Side-chain swaps in a minibinder against a response regulator

A loop threonine marks this site on the target, a response regulator, offering both its side chain and its backbone for hydrogen bonds. Beside it lies a helix bearing exposed leucines and acidic residues. All structures and binding effects described here are computed, not measured.

Target sequence: MMKILIVEDNPVNLELFQDLIELEGYEVVSAFTGHEAIEKAKREMPDIILMDIQLPEMDGWETTKILKKTPETRAIPIIALTAHAMEGDREKALDLGCDSYISKPINTRTFISDIKKVLSSSPAFDED

Starting binder, 85 residues: SERERYERLKAAADAQGGAYLLAMLADVLARRFVRVTGDPRDEDAVALREAVEEMYRALESGRPPSEELLERAERIVDRILDRLQ

Computed backbone of the complex, before any changes:
């Protein structure tokens, strides 16, 4: 029912995030790169995107910008996963239109509840 | 197998120097174990979740988990993986 797109180029992170989300009964679509993320966001129309911003050689900020300016995907909520939320990354995420952020390193006890808050507070994003 | 999957992910986490990845891996295993056994009060599941909490507490304070904590978590993980076979 609920579909989550995870954008993460670290295969260990991706596999563990996917496990946590699937244990909650959600469907997961994954992307390793910004290009793949944009294509899958259009094709799969996920209910939320988890964007790991601190990716070597991939600019998660640029990917977020493209998703938020593209008519087909701009309504999809984006949670930024960032290591430096107190060093300007929070402000940058908000400026780009992200709906929330999660500081890395993630706390697996709060990770799912943080995602659920965005999902439950966004009936306007899911017009079905 | 669950042991082969855990060992692959742990090796990758160790190569990255990621104590946070190790804590996440352990917590995911504890959650999968509770799903399989149906028992959130299983003593190994509880012990692993408590060790994970200690690991997060150390990391949030800016310090790596102690070697004793890591060894204790690994012994619990090993028991859980045997029980999942």
């Amino acid at each position: 029912m609920m579909k989550i797109l995870i954008v993460e180029d670290n295969p260990v992170n991706l596999e563990l995030f996917q496990d946590l989300i699937e244990l909650e009964g959600y469907e997961v679509v994954s992307a390793f790169t910004g290009h793949e993320a944009i294509e899958k966001a259009k094709r799969e129309m996920p209910d939320i995107i988890l964007m790991d911003i601190q990716l070597p050689e991939m600019d998660g900020w640029e990917t977020t910008k493209i998703l938020k300016k593209t008519p087909e995907t701009r309504a999809i909520p984006i949670i930024a996963l960032t290591a430096h939320a107190m060093e300007g990354d929070r402000e940058k995420a908000l400026d780009l239109g992200c709906d929330s952020y999660i500081s890395k390193p993630i706390n697996t006890r709060t990770f799912i509840s943080d995602i659920k808050k965005v999902l439950s507070s966004s009936p306007a994003f899911d017009e079905d | 197998s669950e042991r082969e999957r855990y060992e692959r992910l742990k090796a990758a986490a160790d190569a990255q120097g990621g104590a946070y990845l190790l804590a996440m891996l352990a917590d995911v295993l504890a959650r999968r174990f509770v799903r399989v056994t149906g028992d959130p009060r299983d003593e190994d599941a509880v012990a692993l979740r408590e060790a994970v909490e200690e690991m997060y507490r150390a990391l949030e304070s800016g310090r790596p988990p102690s070697e004793e904590l890591l060894e204790r978590a690994e012994r619990i993980v090993d028991r859980i993986l045997d029980r999942l076979q």

The binder's second helix lies across target Leu16, Leu20 and that threonine, Thr108. Its first helix faces target Glu15 and Asp19, and its third meets the loop around target Arg109. Each mutant is built on, and compared with, the baseline, meaning the best design so far. All swaps are in the binder.

Y20K replaces a second-helix tyrosine that rests on target Pro105. The mutant is predicted to bind more weakly. Lysine still reaches the proline, but a flexible, charged chain probably covers it less well than a flat ring.

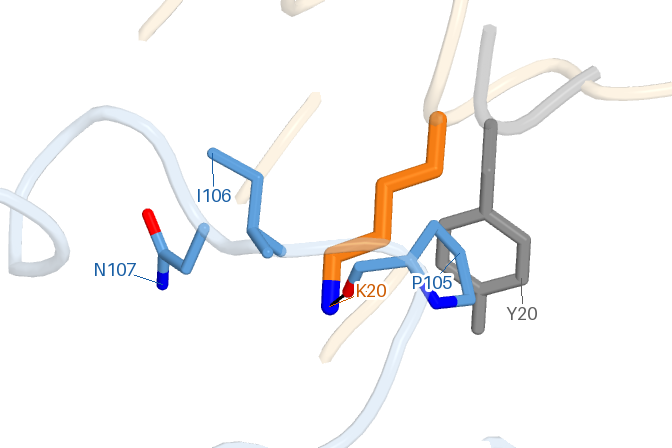
Y20K beside target Pro105, Ile106 and Asn107, with the old side chain gray, the new one orange and target residues blue. Dashes in these pictures mark polar contacts in a single prediction; the text counts only contacts that most of the models share.

R5Y, A13L and E53R come together. Binder Arg5 forms salt bridges with target Glu15 and Asp19, Ala13 grazes target Val12, and Glu53 pairs with target Arg109. The combination is expected to reduce affinity. Leu13 gains packing, but Tyr5 trades its salt bridges for a hydrogen bond to target Asp19, and Arg53 puts like charges together. The poorer charge pairing plausibly outweighs the gain.

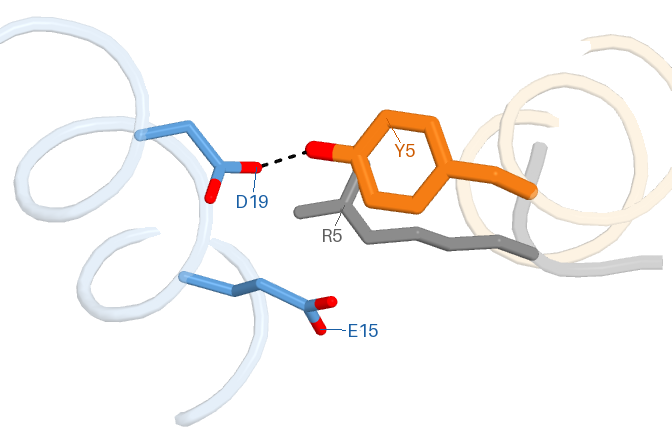
R5Y with target Glu15 and Asp19.

M24R alters a second-helix methionine nestled among target Leu16, Phe17, Ile106 and Thr108. By the model, this mutant is far less likely to bind. No reliable pose emerges, probably because a charge is costly to bury in this largely nonpolar pocket.

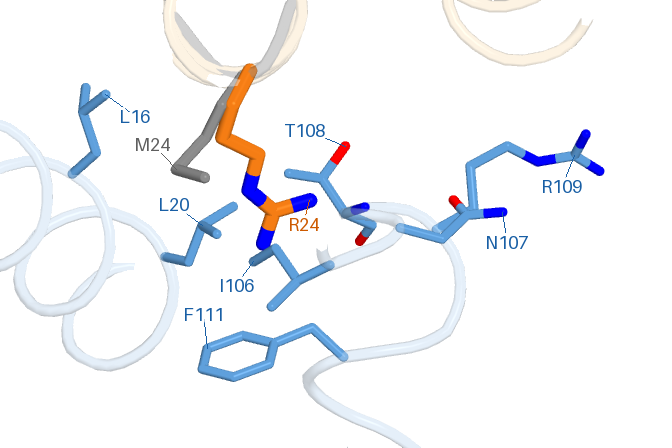
M24R, overlaid on the baseline's pose, among target Leu16, Leu20, Ile106 and Thr108.

Y20H and L21M change neighbors that touch target Pro105 and Val12, respectively. The pair is expected to enhance affinity, and both swaps enter the baseline. Each new residue keeps its predecessor's partner, while binder Tyr56 and Glu60 pick up target Arg109 and Met24 leaves target Phe17. A small shift toward the loop may explain the gain, which cannot be assigned to either swap.

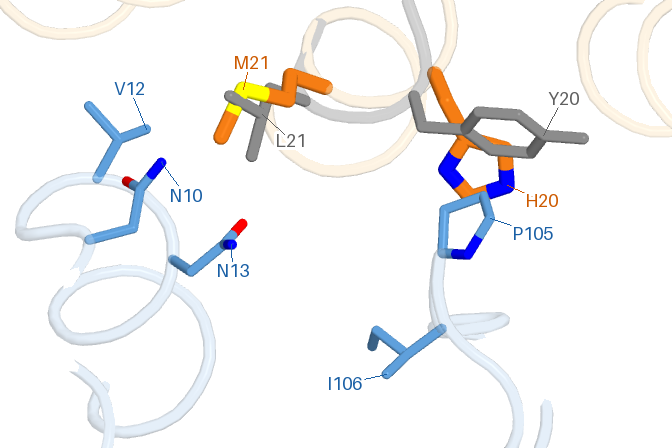
L21M and Y20H near target Val12 and Pro105.

M24Y puts a ring where methionine contacts target Leu16, Ile106 and Thr108. The result is expected to be a much weaker binder. Tyrosine keeps these partners and hydrogen-bonds to the Ile106 backbone, yet binder Met21 loses target Val12. A rigid, polar-tipped ring may fit the pocket less well than a pliable chain.

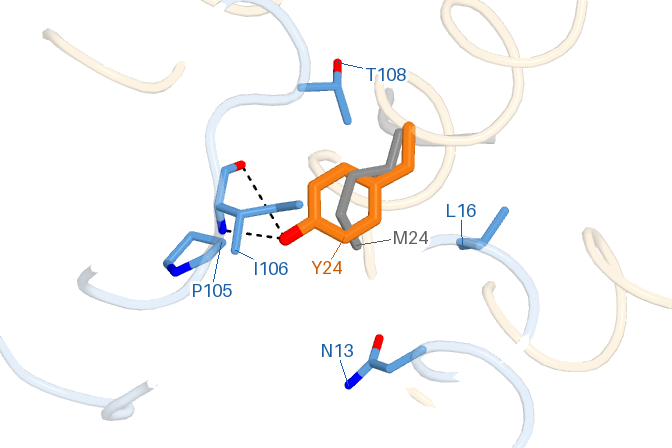
M24Y with target Leu16, Ile106 and Thr108.

H20G, L25F and A26M all fall in the second helix, where His20 lies on target Pro105, Leu25 brushes target Leu16, and Ala26 has no lasting partner. Together they are predicted to be deleterious. Phe25 packs against the leucine, but Gly20 hardly reaches the proline, Met26 finds no partner, and binder Glu60 loses its salt bridge. Glycine may also loosen the helix.

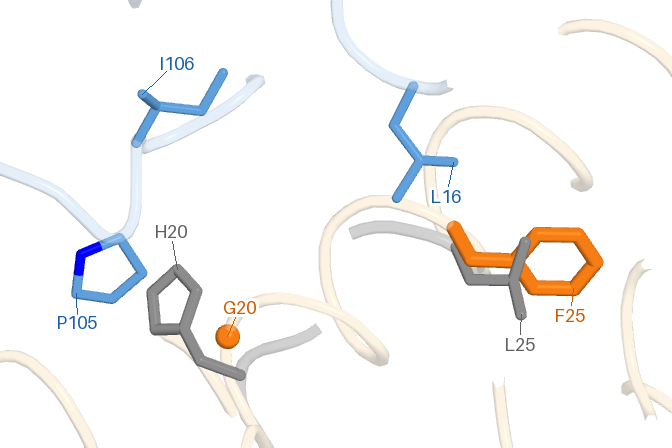
H20G and L25F with target Pro105 and Leu16.

M21H and M24W replace the methionines that sit on target Val12 and in the pocket by target Leu16. Weaker binding is predicted. His21 gives up the valine for a hydrogen bond to target Asn13, while Trp24 reaches further, to target Phe17 and Leu20. Lost valine packing or crowding by tryptophan could be responsible.

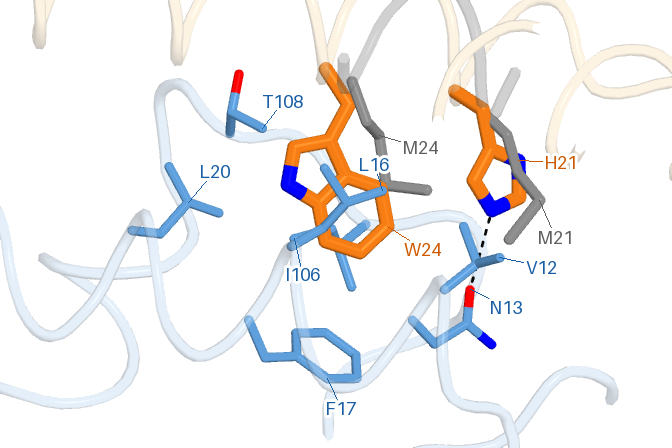
M24W and M21H among target Val12, Asn13, Leu16, Phe17 and Leu20.

H20I and Y56E alter the histidine on target Pro105 and a third-helix tyrosine that lies against target Asn107 and Arg109 and hydrogen-bonds to Thr108. This mutant is expected to be a far weaker binder. Ile20 retains the proline. Glu56 forms a salt bridge with target Arg109, but binder Glu53 and Glu60 lose theirs. The tyrosine's packing and hydrogen bonds also vanish, a likely source of the drop.

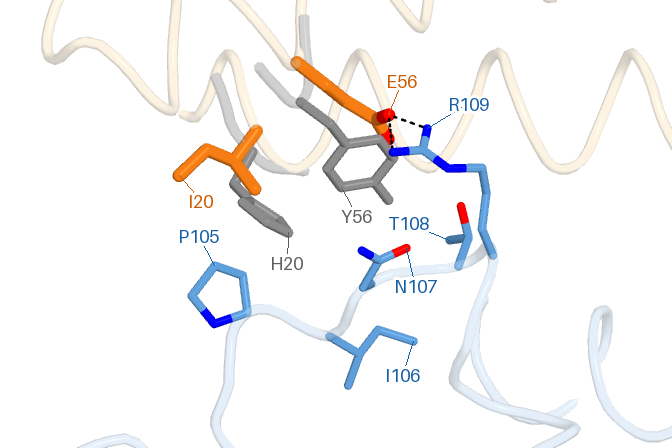
Y56E and H20I along the target loop from Pro105 to Arg109.

R5K, D27L and R31K are combined. Binder Arg5 pairs with target Glu15 and Asp19, while Asp27 hydrogen-bonds to target Thr108 and Arg31 to its backbone. The set is expected to reduce affinity. Lys5 preserves the salt bridges, Leu27 packs against target Leu20 and Thr108, and Lys31 turns to target Leu23 and Glu24. Neither Leu27 nor Lys31 hydrogen-bonds to the threonine, which suggests that the new contacts are poor compensation.

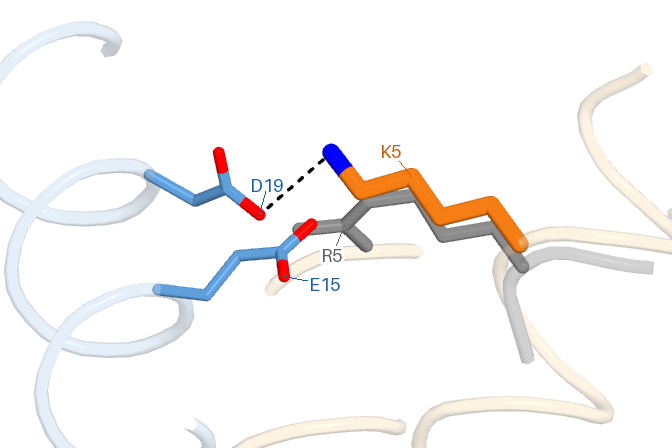
R5K with target Glu15 and Asp19.

A12L enlarges a first-helix alanine that only skims target Val12. The swap is predicted to be beneficial and joins the baseline. Leucine packs against the valine, presumably shielding nonpolar surface that alanine is too short to cover.

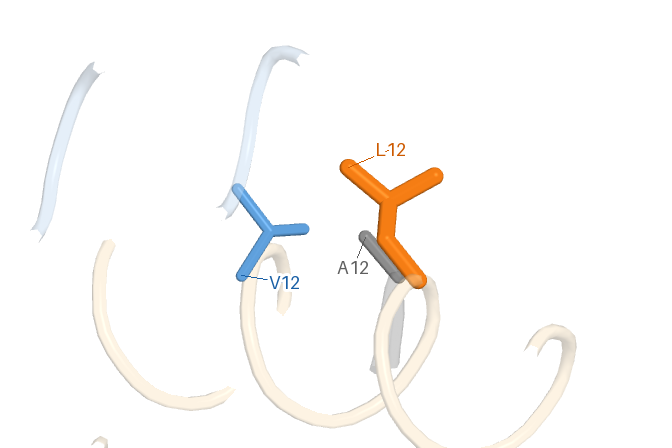
A12L with target Val12.

D27E lengthens the aspartate that hydrogen-bonds to target Thr108 by one methylene. The mutant is predicted to bind much more weakly. Glutamate still touches the threonine, but the hydrogen bond is gone, as is one that binder His20 makes to the target Ile106 backbone in this baseline. With charge unchanged, the likely issue is the carboxylate's placement.

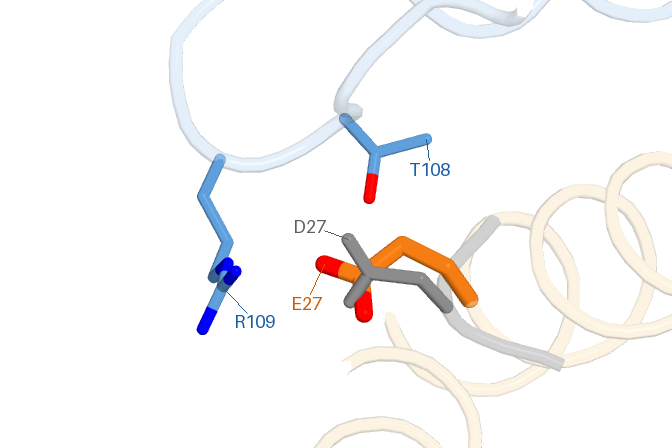
D27E with target Thr108 and Arg109.

R8H, H20W and M24N affect the salt bridge to target Glu15, the contacts with target Pro105 and Ile106, and the pocket by target Leu16. The model makes binding far less likely. His8 has no stable partner, Trp20 keeps only the proline, and Asn24 hydrogen-bonds to the Ile106 backbone instead of packing against that residue. Binder Asp27 and Tyr56 also loosen their hold on the loop, so several losses probably add up.

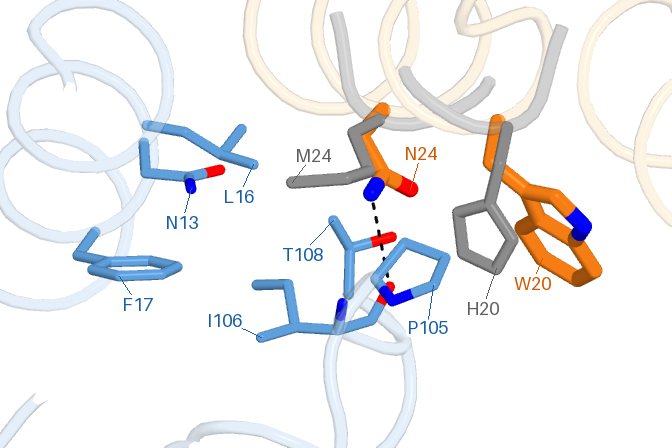
M24N and H20W near target Leu16, Pro105, Ile106 and Thr108.

L12N, D27N and Y56W change the leucine on target Val12 and the aspartate and tyrosine that hydrogen-bond to target Thr108. They are predicted to be strongly deleterious. The model cannot place this mutant with confidence, so no contacts explain the result, though disturbing both threonine partners at once is a plausible cause.

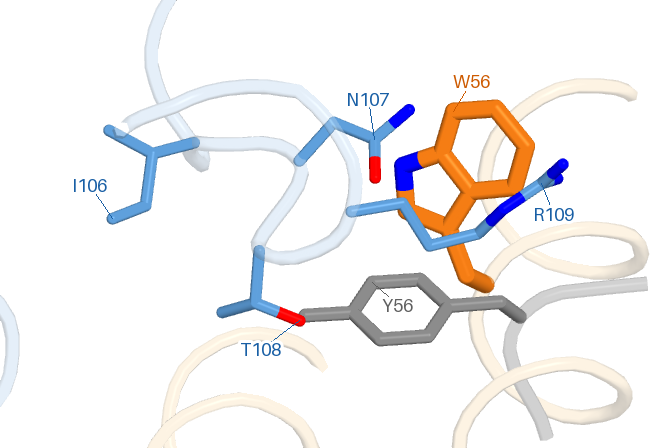
Y56W beside target Asn107, Thr108 and Arg109.

V28Y replaces a second-helix valine set against target Leu16, Asp19 and Leu20. A large reduction in affinity is expected. Again there is no dependable pose, and tyrosine is probably too bulky for a place where the helices approach so closely.

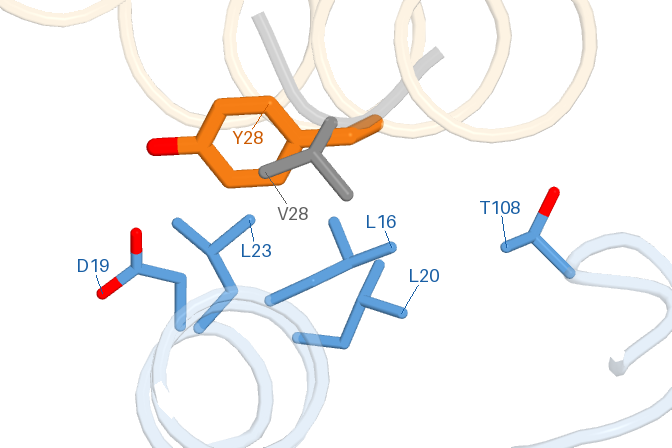
V28Y among target Leu16, Asp19, Leu20 and Leu23.

H20A trims the histidine that touches target Pro105 and hydrogen-bonds to the Ile106 backbone. By the model, the mutant is less likely to bind. Alanine still contacts the proline but cannot form the hydrogen bond, and binder Glu60 moves from target Arg109 to Asn107. The imidazole may help seat the binder on this loop.

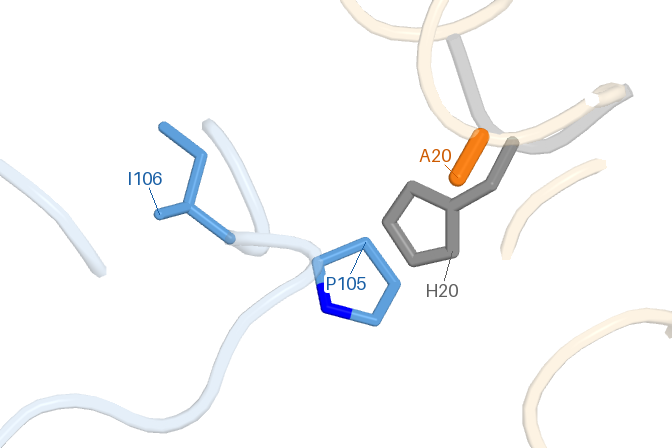
H20A with target Pro105 and Ile106.

H20F and R35H change that same histidine and a second-helix arginine that lies on target Leu23 and hydrogen-bonds to its backbone. The double mutant is expected to be a weaker binder. Both new rings keep the packing and lose the backbone hydrogen bonds, and either loss could contribute.

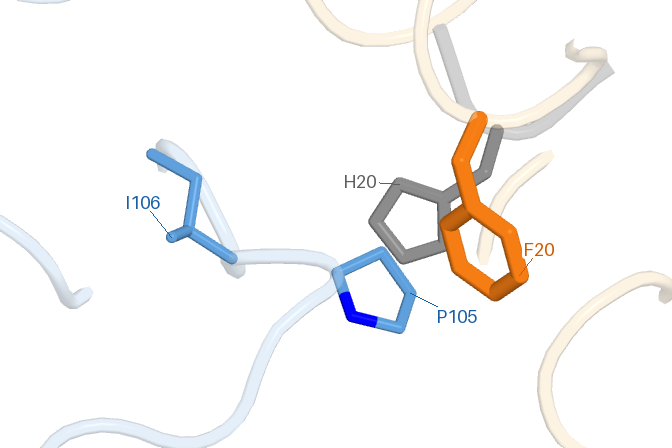
H20F with target Pro105 and Ile106.

M21Y, L25M and L70E replace residues on target Val12, on target Leu16 and, in the fourth helix, without any regular target contact. This mutant is predicted to bind more tightly and becomes the baseline. Tyr21 and Met25 keep those partners, and Glu70 stays out of contact. Binder Leu9 gains target Leu16, and Ala13 takes over from Leu12 on target Val12, while His20 and Arg31 lose their backbone hydrogen bonds. Repacking around the target helix may be the benefit, but no swap is isolated.

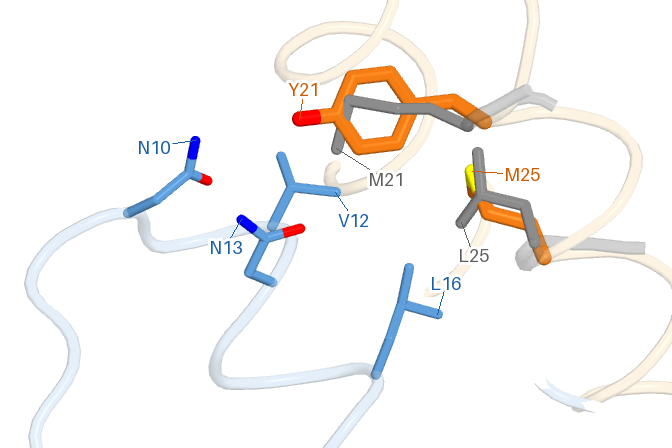
M21Y and L25M with target Val12 and Leu16.

The best design overall carries A12L, Y20H, L21Y, L25M and L70E. It has a confidently modelled interface and is expected to be a much stronger binder than the start.

Final binder: SERERYERLKALADAQGGAHYLAMMADVLARRFVRVTGDPRDEDAVALREAVEEMYRALESGRPPSEELEERAERIVDRILDRLQ

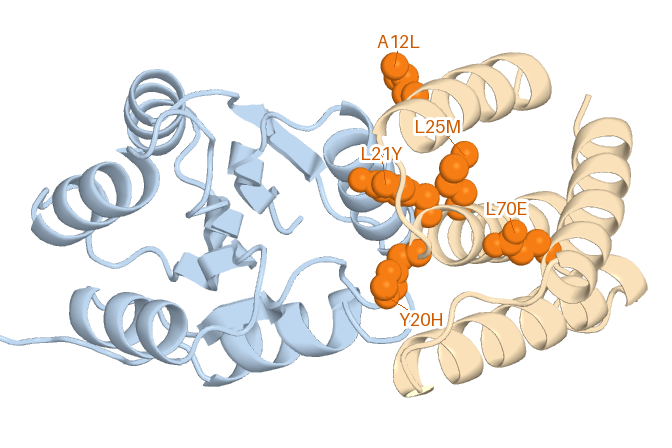
The final complex, with the target pale blue, the binder pale orange and side chains that differ from the start as orange spheres.

The predictions favor a closely fitted nonpolar center, with flexible Met24 between target Leu16 and Ile106 and compact Val28 against target Leu16 and Leu20. At target Thr108 they favor the short carboxylate of Asp27 and, on evidence from combined swaps only, the ring and hydroxyl of Tyr56. Target Val12 and Leu16 appear to want further nonpolar or aromatic cover from binder positions 9, 12 or 13, 21 and 25. Histidine at binder position 20 suits target Pro105, although its hydrogen bond comes and goes.

Around the rim, the favored designs keep complementary charges: binder Arg5, Arg8 and Arg32 face target Glu15 and Asp19, and Glu53 and Glu60 face target Arg109, while Arg35 holds the target Leu23 backbone. The predictions argue against charge or rings at binder position 24, bulk at 28, a longer acid at 27, lysine or a very small residue at 20, and probably a positive charge opposite target Arg109.